Mutations in a nanobody directed at a Planctomycetaceae BON domain

An exposed methionine, on a strand near the N-terminus, marked the site on the target, a BON domain-containing protein from a Planctomycetaceae bacterium. Neighbouring loops and helices completed the surface. All structures and binding effects were computed, and none was measured.

Target sequence: MTQGLQMESAPRLSSHEQQAIQAASEAVLSSNSHLLNEPVFCSFRDGIIILTGRVRSFYKKQIAQTIVAEIAGVQQVVNQIEVDGSH

Starting nanobody: QVQLQESGGGLVQAGGSLRLSCAASGRTFIILIMGWYRQAPGKERELVATIPAVGDIYYADSVRGRFTIARDNAKNTVYLQMNSLNPEDTAVYYCNALVYDLVGRRIERYWGQGTQVTVSS

Here is the predicted structure of the unmutated complex.
């Protein structure tokens, strides 16, 4: 797989590697001031982040997508966050 | 675009210690994970230890408690302190980095050339 090459673009990722990228994504989401106390979750697999959870406004849904799209290693965002329309 | 330079391998008696170093150089990248793999003759390359930028350090069961991985972020360098070495630790040790290419916006994996560790009984 990697023999004979010094660089490998779009490599297969081990479970530990995917967990590390997911942890980075979760840290960015949980530390954002606009998303505090909003139940937002992510999973990462092979360059794809899936966002789930529930937020109180469309603005917050868009913030979550924007910040994870800028995370290193994310190639695609599937945004499944529900917007709470209680008003 | 990233170069990995390993050092610190060599010959050591059983029970001894070695410290491996791997420096990553280049531009326009973010290191996501650095780590060490090893390959003994006739065996598949196996993961030894990883240290991610965010998240938990990982050790293979065979080295847990004997090896310690550490990272100097200012120097983009990872270290593997190997204590209580035994002949079964004899292998070529490869540095590995999983990086994010800021220009290409993709994950890339880089390998070092390998450094031989030989543990004599």
């Amino acid at each position: 797989m990697t023999q004979g090459l010094q660089m490998e673009s779009a490599p297969r990722l081990s479970s530990h590697e995917q967990q590390a990228i997911q942890a980075a994504s979760e840290a960015v989401l949980s530390s954002n001031s606009h998303l505090l106390n909003e139940p937002v979750f992510c999973s990462f697999r092979d360059g794809i982040i899936i966002l789930t959870g529930r937020v109180r406004s469309f603005y917050k849904k868009q913030i979550a997508q924007t910040i994870v799209a800028e995370i290193a290693g994310v190639q695609q965002v599937v945004n499944q966050i529900e917007v709470d329309g209680s008003h | 675009q990233v170069q990995l330079q390993e050092s610190g391998g060599g010959l050591v008696q059983a029970g001894g210690s070695l410290r491996l170093s791997c420096a990553a150089s280049g531009r326009t990248f973010i290191i996501l994970i650095m780590g060490w793999y090893r390959q003994a003759p006739g065996k598949e390359r196996e993961l030894v230890a990883t240290i991610p930028a965010v998240g938990d350090i990982y050790y293979a069961d065979s080295v847990r408690g004997r090896f310690t991985i550490a990272r100097d972020n200012a120097k983009n360098t990872v270290y593997l302190q190997m204590n209580s070495l035994n002949p079964e630790d004899t292998a070529v040790y490869y540095c590995n980095a999983l990086v994010y290419d800021l220009v290409g916006r993709r994950i890339e994996r880089y390998w070092g050339q390998g450094t031989q560790v030989t543990v004599s009984s």

Residues were numbered sequentially along each chain, without an antibody numbering scheme. Initially, the nanobody's CDR3 and adjoining framework ran along target Q6–L13, while CDR1 and CDR2 faced the helix bearing target H16 and E17. All mutations were in the nanobody, and each candidate was made from and compared with the current lead, at first the starting design.

(1) Y110W left predicted binding essentially unchanged. The CDR3 tyrosine had rested against target M7, and tryptophan kept that contact while reaching target Q6. Either ring apparently suited the flexible, nonpolar methionine. The mutation was not retained.

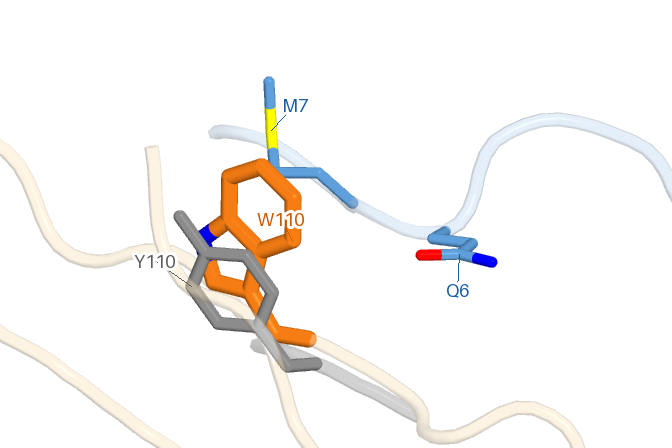
Y110W beside target Q6 and M7, with the old side chain in gray, the new one in orange and target residues in blue. Each close-up shows one of several predicted models, with close polar atoms joined by dashes; the discussion ignores those that don't recur across predictions.

(2) Y110R was predicted to diminish binding. The candidate could not be placed reliably on the target, so its contacts were unknown. A charged arginine was probably a poorer partner for target M7 than the aromatic ring.

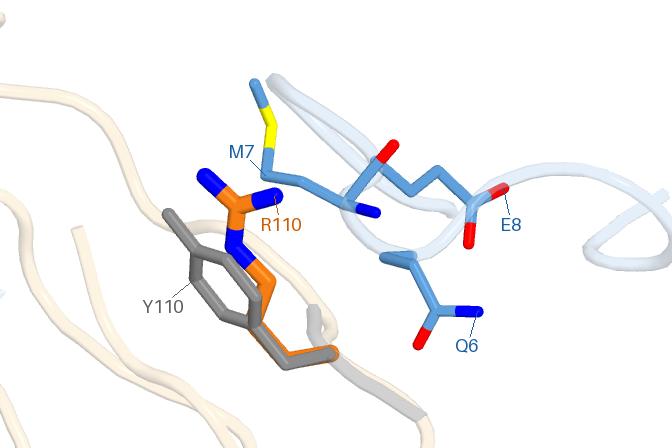
Y110R overlaid on the earlier pose, near target Q6, M7 and E8.

(3) For I107T, R109G and Y110H together, the predicted effect was negative, and the binding mode was uncertain. In CDR3, I107 had nestled among target P11, L13 and G73, and R109 had formed salt bridges with target E8 and E17. Lost hydrophobic contact, lost charge pairing or the smaller ring beside target M7 could each have contributed.

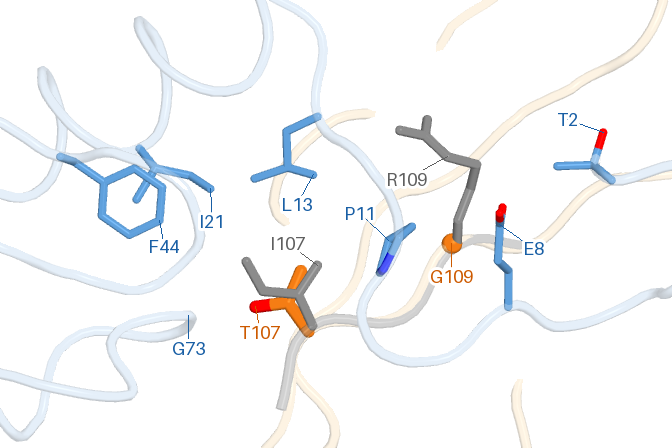
I107T and R109G overlaid on the earlier pose, near target E8, P11, L13 and G73.

(4) The candidate with Y100L, E108S and R109H was expected to be a weaker binder. Y100 had lain against target A72 and G73, and E108 against target M7. No dependable pose emerged, but a shorter, mostly neutral histidine seemed unlikely to reproduce the salt bridges of R109.

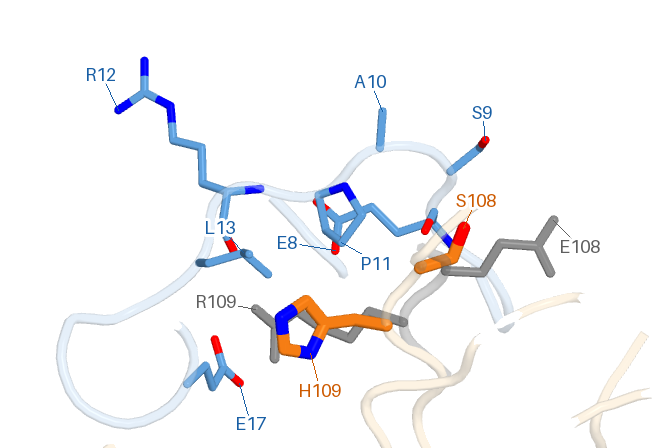
R109H and E108S overlaid on the earlier pose, along target E8–L13 and E17.

(5) With V54M and Y110R, predicted binding was weaker and the complex poorly defined. V54, in CDR2, had touched target A23 and A24. Since Y110R had been unfavourable alone, the result said little about methionine at position 54.

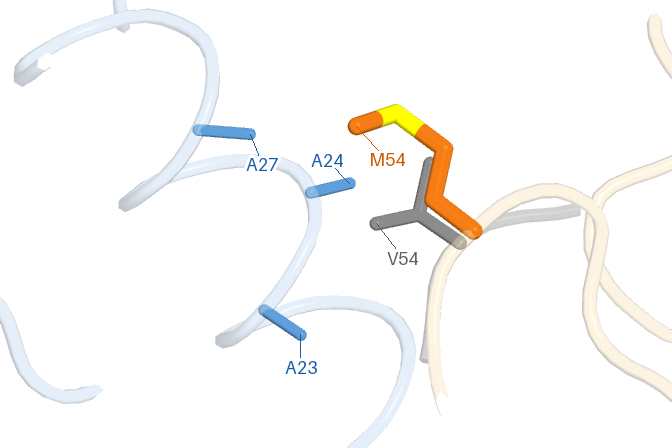
V54M overlaid on the earlier pose, near target A23, A24 and A27.

(6) V54N was predicted to boost binding. Asparagine kept the contact with target A24 and lost A23. Elsewhere, nanobody I30 and L32 reached target A72, and Y100 gained a hydrogen bond to the backbone of target V74. The benefit may therefore have come from a small resettling of the nanobody. This candidate became the current lead.

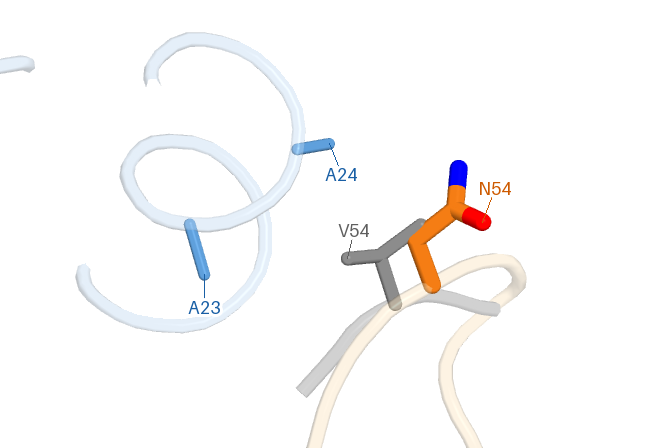
V54N beside target A23 and A24.

(7) Y110M was predicted to diminish binding greatly and left the pose unresolved. Methionine was nonpolar but lacked the flat face that tyrosine had presented to target M7, suggesting that hydrophobicity alone was insufficient here.

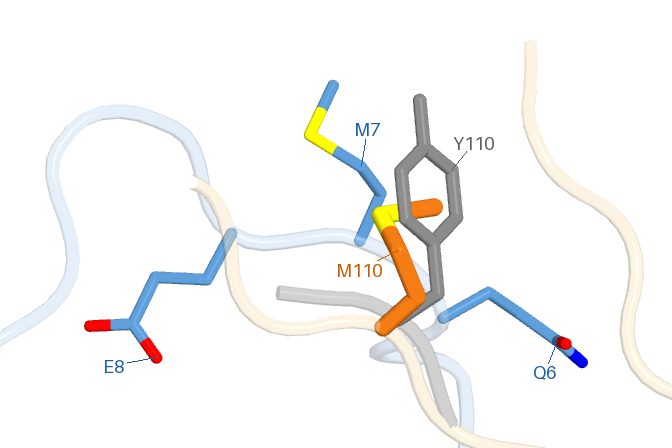
Y110M overlaid on the earlier pose, near target Q6, M7 and E8.

(8) I33A, E108Y and Y110W had a positive predicted effect. E108 had only grazed target E8, S9 and P11, whereas tyrosine lay against M7 and S9, and W110 covered target Q6 and M7. In CDR1, the smaller A33 gave up target A20 and scarcely reached E17. Nanobody W111 gained a hydrogen bond to target E8, while N54 left target A24. Surrounding the methionine with rings plausibly helped, although Y110W alone had been neutral earlier. All three mutations were carried forward.

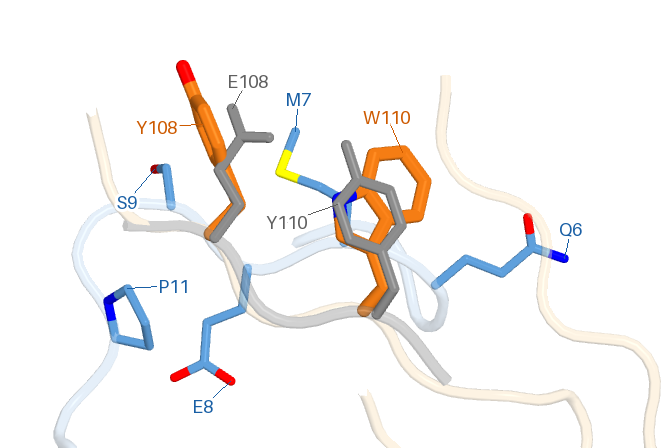
E108Y and Y110W along target Q6, M7, E8, S9 and P11.

(9) Predicted binding was much weaker with L32M and R109Y, and no clear pose was found. L32 had touched target A72 and G73. R109 had paired with target E17 and hydrogen-bonded to the backbone of target R12. Tyrosine could not supply that positive charge, though L32M may also have been costly.

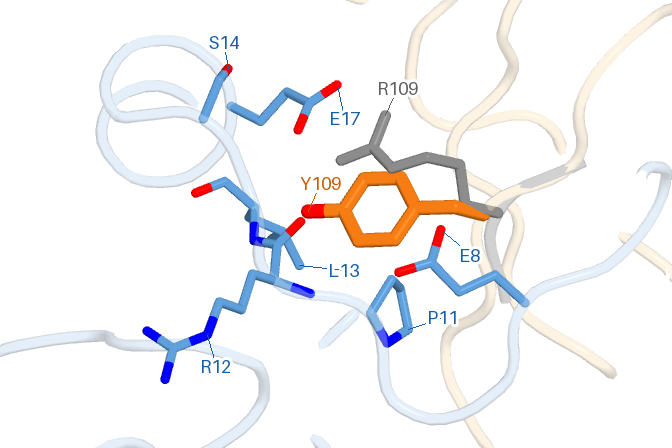
R109Y overlaid on the earlier pose, near target E8, P11, R12 and E17.

(10) N54D, Y100F and W110Y gave a candidate expected to be a far weaker binder, with an uncertain orientation. Phenylalanine lacked the hydroxyl available to Y100 for bonding to the backbone of target V74. Aspartate added charge near target A20, and Y110 restored the original ring beside target M7. Their effects could not be separated.

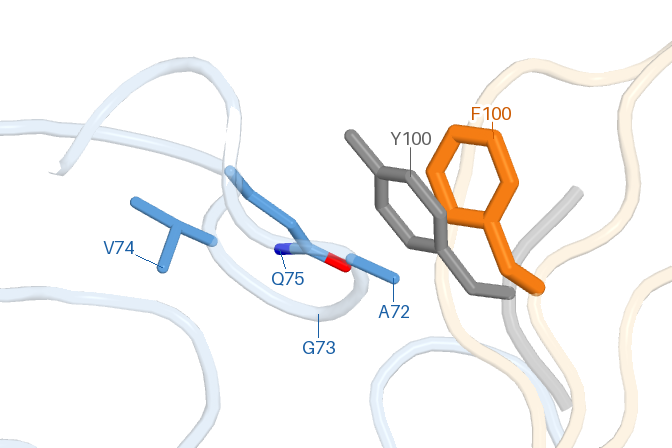
Y100F overlaid on the earlier pose, beside target A72–Q75.

(11) P52I, Y100Q and I107L together were predicted to boost binding. In CDR2, I52 met target E17, where proline had met A20. Q100 gave up tyrosine's contact with target A72 but hydrogen-bonded to the backbone of both G73 and V74, a role suited to an amide. L107 kept target P11 and G73, added L13 and made a main-chain hydrogen bond with A10. Nanobody R105 also engaged the backbone of target I71 and V74, while I30 left target A72. Fuller hydrogen bonding to this loop may have driven the gain, and the set entered the current lead.

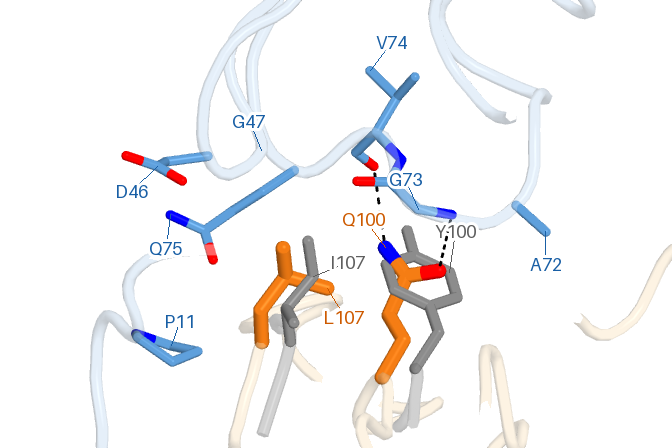
I107L and Y100Q near target P11, G47 and A72–Q75.

(12) R106N had a strongly negative predicted effect. The CDR3 arginine had lain against target Q75, and the candidate had no trustworthy pose. Asparagine may have been too short, or the positive charge may have mattered on this acidic target.

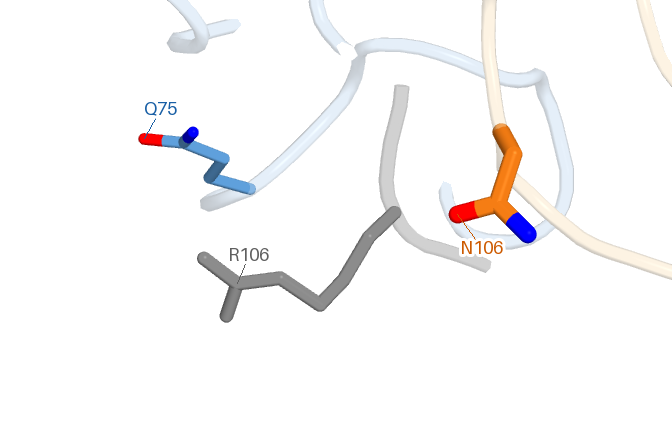
R106N near target Q75.

(13) Y58H was predicted to diminish binding sharply. Like the CDR2 tyrosine, histidine touched target H16, and nanobody T50 gained a hydrogen bond to that residue. Nanobody Q100 and L107 reached target A72, but L32 lost target A72 and G73, and A33 lost target E17. The larger ring may have helped hold CDR1 in position.

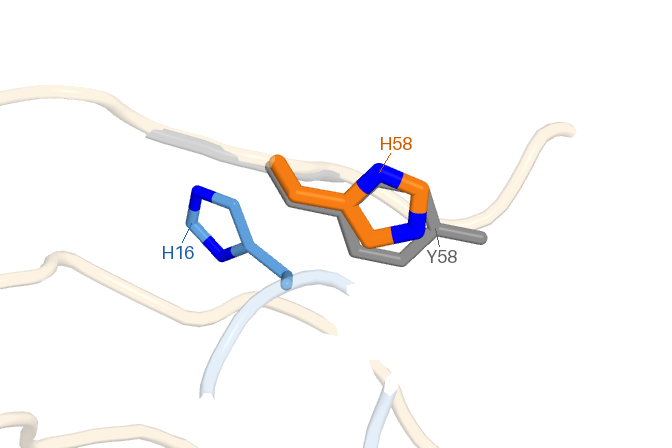
Y58H beside target H16, with the earlier nanobody overlaid on the new pose.

(14) With G104T and R106K, predicted binding was stronger. Position 104 made no persistent target contact before or after, and lysine lay against target Q75 as arginine had, so the contacts did not explain the gain. Lysine preserved a long, cationic side chain, and threonine might have stiffened CDR3. Both were carried forward.

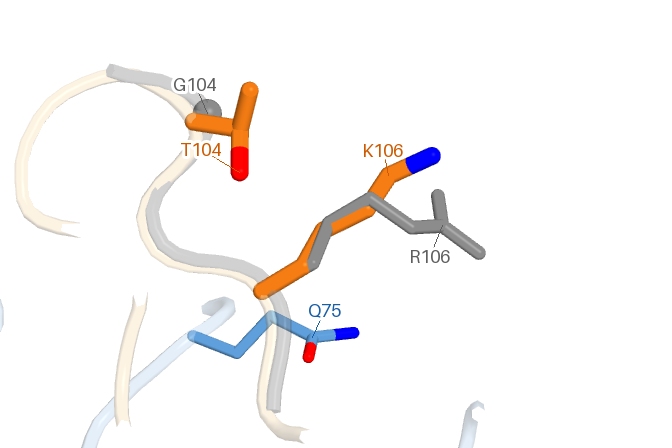
R106K and G104T, with target Q75.

(15) The predicted effect of A33R, Y58S and R109Y was severely negative, and the candidate could not be positioned with confidence. It put a bulky residue where A33 had touched target E17, removed the ring beside target H16 and gave up the arginine paired with E17. Any of these could have been responsible.

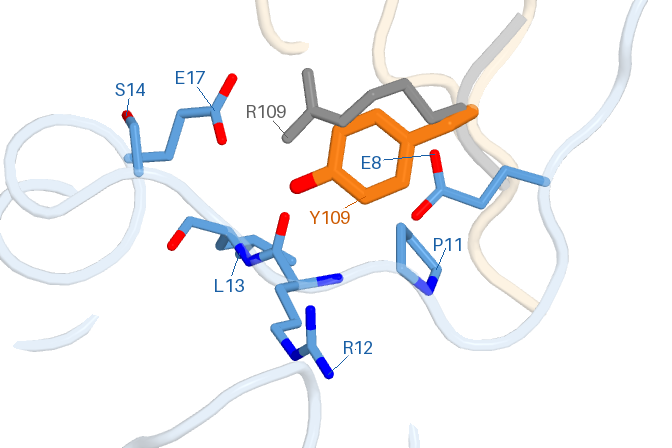
R109Y overlaid on the earlier pose, near target E8, P11, R12 and E17.

(16) L32F was expected to make a weaker binder. Leucine had touched target A72 and G73, whereas phenylalanine kept A72, lost G73 and reached E17 and I21. Nanobody I52 moved from target E17 to A20. The ring may have wedged against the helix and disturbed the fit despite its broader contact.

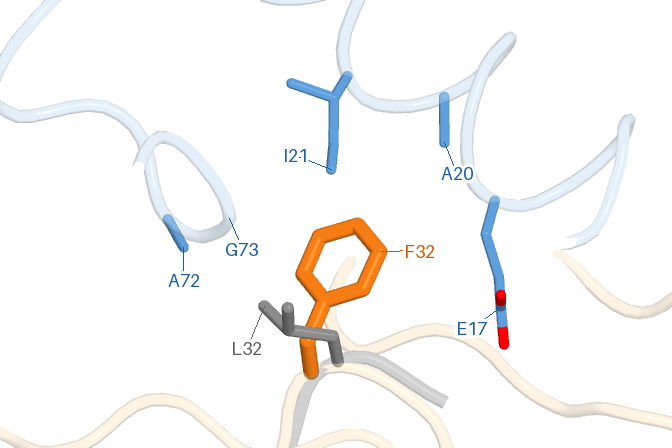
L32F among target E17, A20, I21, A72 and G73.

(17) Y58T, Q100E and W110Y greatly weakened predicted binding. T58 hydrogen-bonded to target H16 and Y110 still touched target M7, but the pose shifted and nanobody L32 and A33 lost their contacts. E100 touched target A72 without glutamine's hydrogen bonds to G73 and V74. A carboxylate, unable to donate to backbone carbonyls, was a plausible liability, as was the smaller residue at 58.

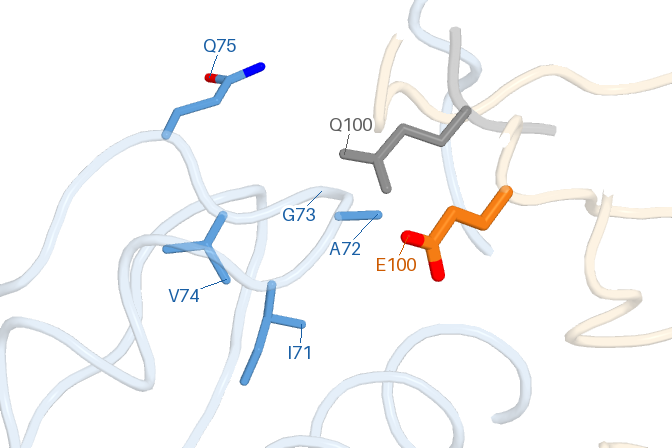
Q100E beside target I71–Q75.

(18) N54I, Y58T and R105L were predicted to diminish binding markedly. R105 had hydrogen-bonded to the backbone of target A69, I71 and V74, at a helix end where positive charge is generally welcome. Leucine could not do so and merely brushed target Q75, which nanobody K106 no longer touched. I54 made no lasting contact, and T58 again bonded to target H16. The lost arginine and lost tyrosine were both likely causes.

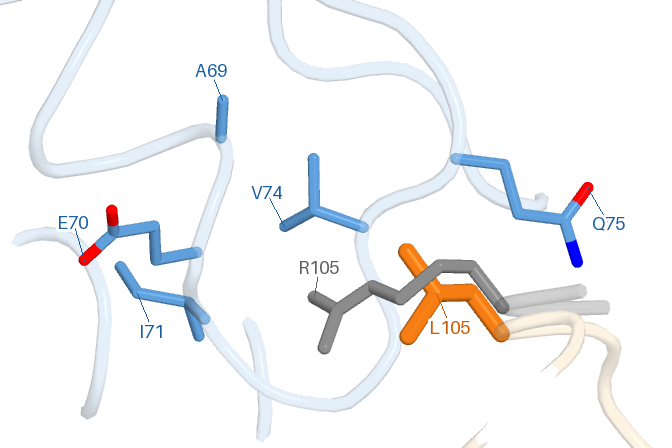
R105L near target A69, E70, I71, V74 and Q75.

(19) With I52V, R105S and L107Y, predicted binding was far weaker. V52 touched target A20 as well as E17. Y107 kept leucine's neighbours and added hydrogen bonds to the backbone of target A10 and G73. However, S105 bonded only to target Q75, through its own backbone, and nanobody K106 lost that residue. The new contacts apparently did not offset the loss of R105, although crowding by tyrosine was also possible.

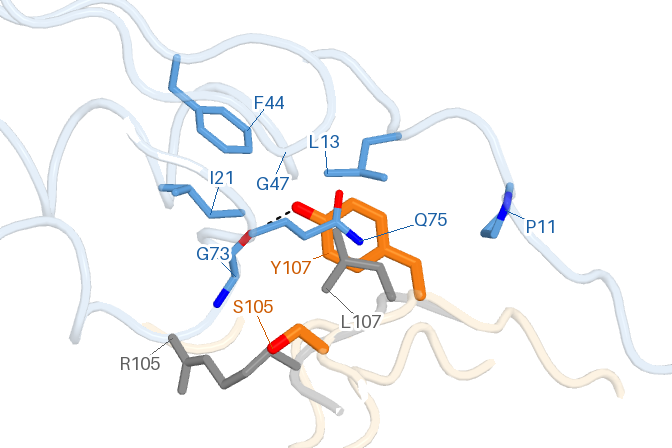
L107Y and R105S near target P11, L13, G47, G73 and Q75.

Candidate 14 was the best overall, with a confidently modelled interface and far stronger predicted binding than the starting design. It carried I33A, P52I, V54N, Y100Q, G104T, R106K, I107L, E108Y and Y110W.

Final nanobody: QVQLQESGGGLVQAGGSLRLSCAASGRTFIILAMGWYRQAPGKERELVATIIANGDIYYADSVRGRFTIARDNAKNTVYLQMNSLNPEDTAVYYCNALVQDLVTRKLYRWWGQGTQVTVSS

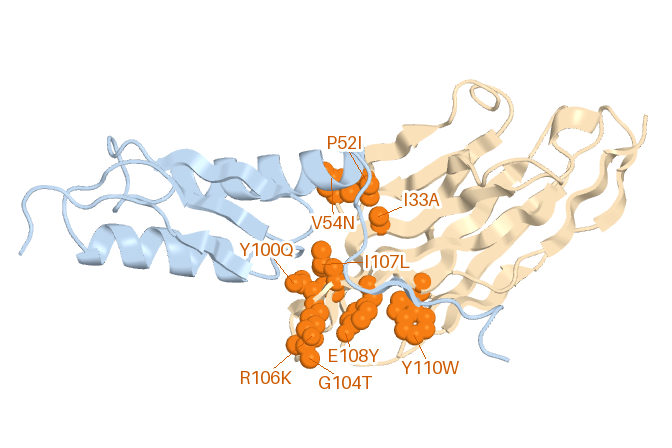
The final complex, with the target in pale blue, the nanobody in pale orange and side chains differing from the start as orange spheres.

Overall, the predictions favoured a CDR3 that paired its backbone with target Q6 and E8 and placed aromatic residues at 108 and 110 around target M7. They favoured leucine at 107 against target P11 and L13, arginine at 109 for target E17, and hydrogen-bond donors, Q100 and R105, for the target backbone from A69 to V74. Elsewhere in the nanobody, they preferred a long cationic residue at 106 beside target Q75, tyrosine at 58 against target H16, leucine at 32 and asparagine over valine at 54.

The predictions argued against arginine or methionine at 110, asparagine at 106, histidine at 58 and phenylalanine at 32, each tested alone. Replacing R105 or R109, or putting an acid at 100, was also disfavoured, but only in combination with other mutations. Added contacts did not by themselves ensure stronger predicted binding, particularly when existing ones were displaced.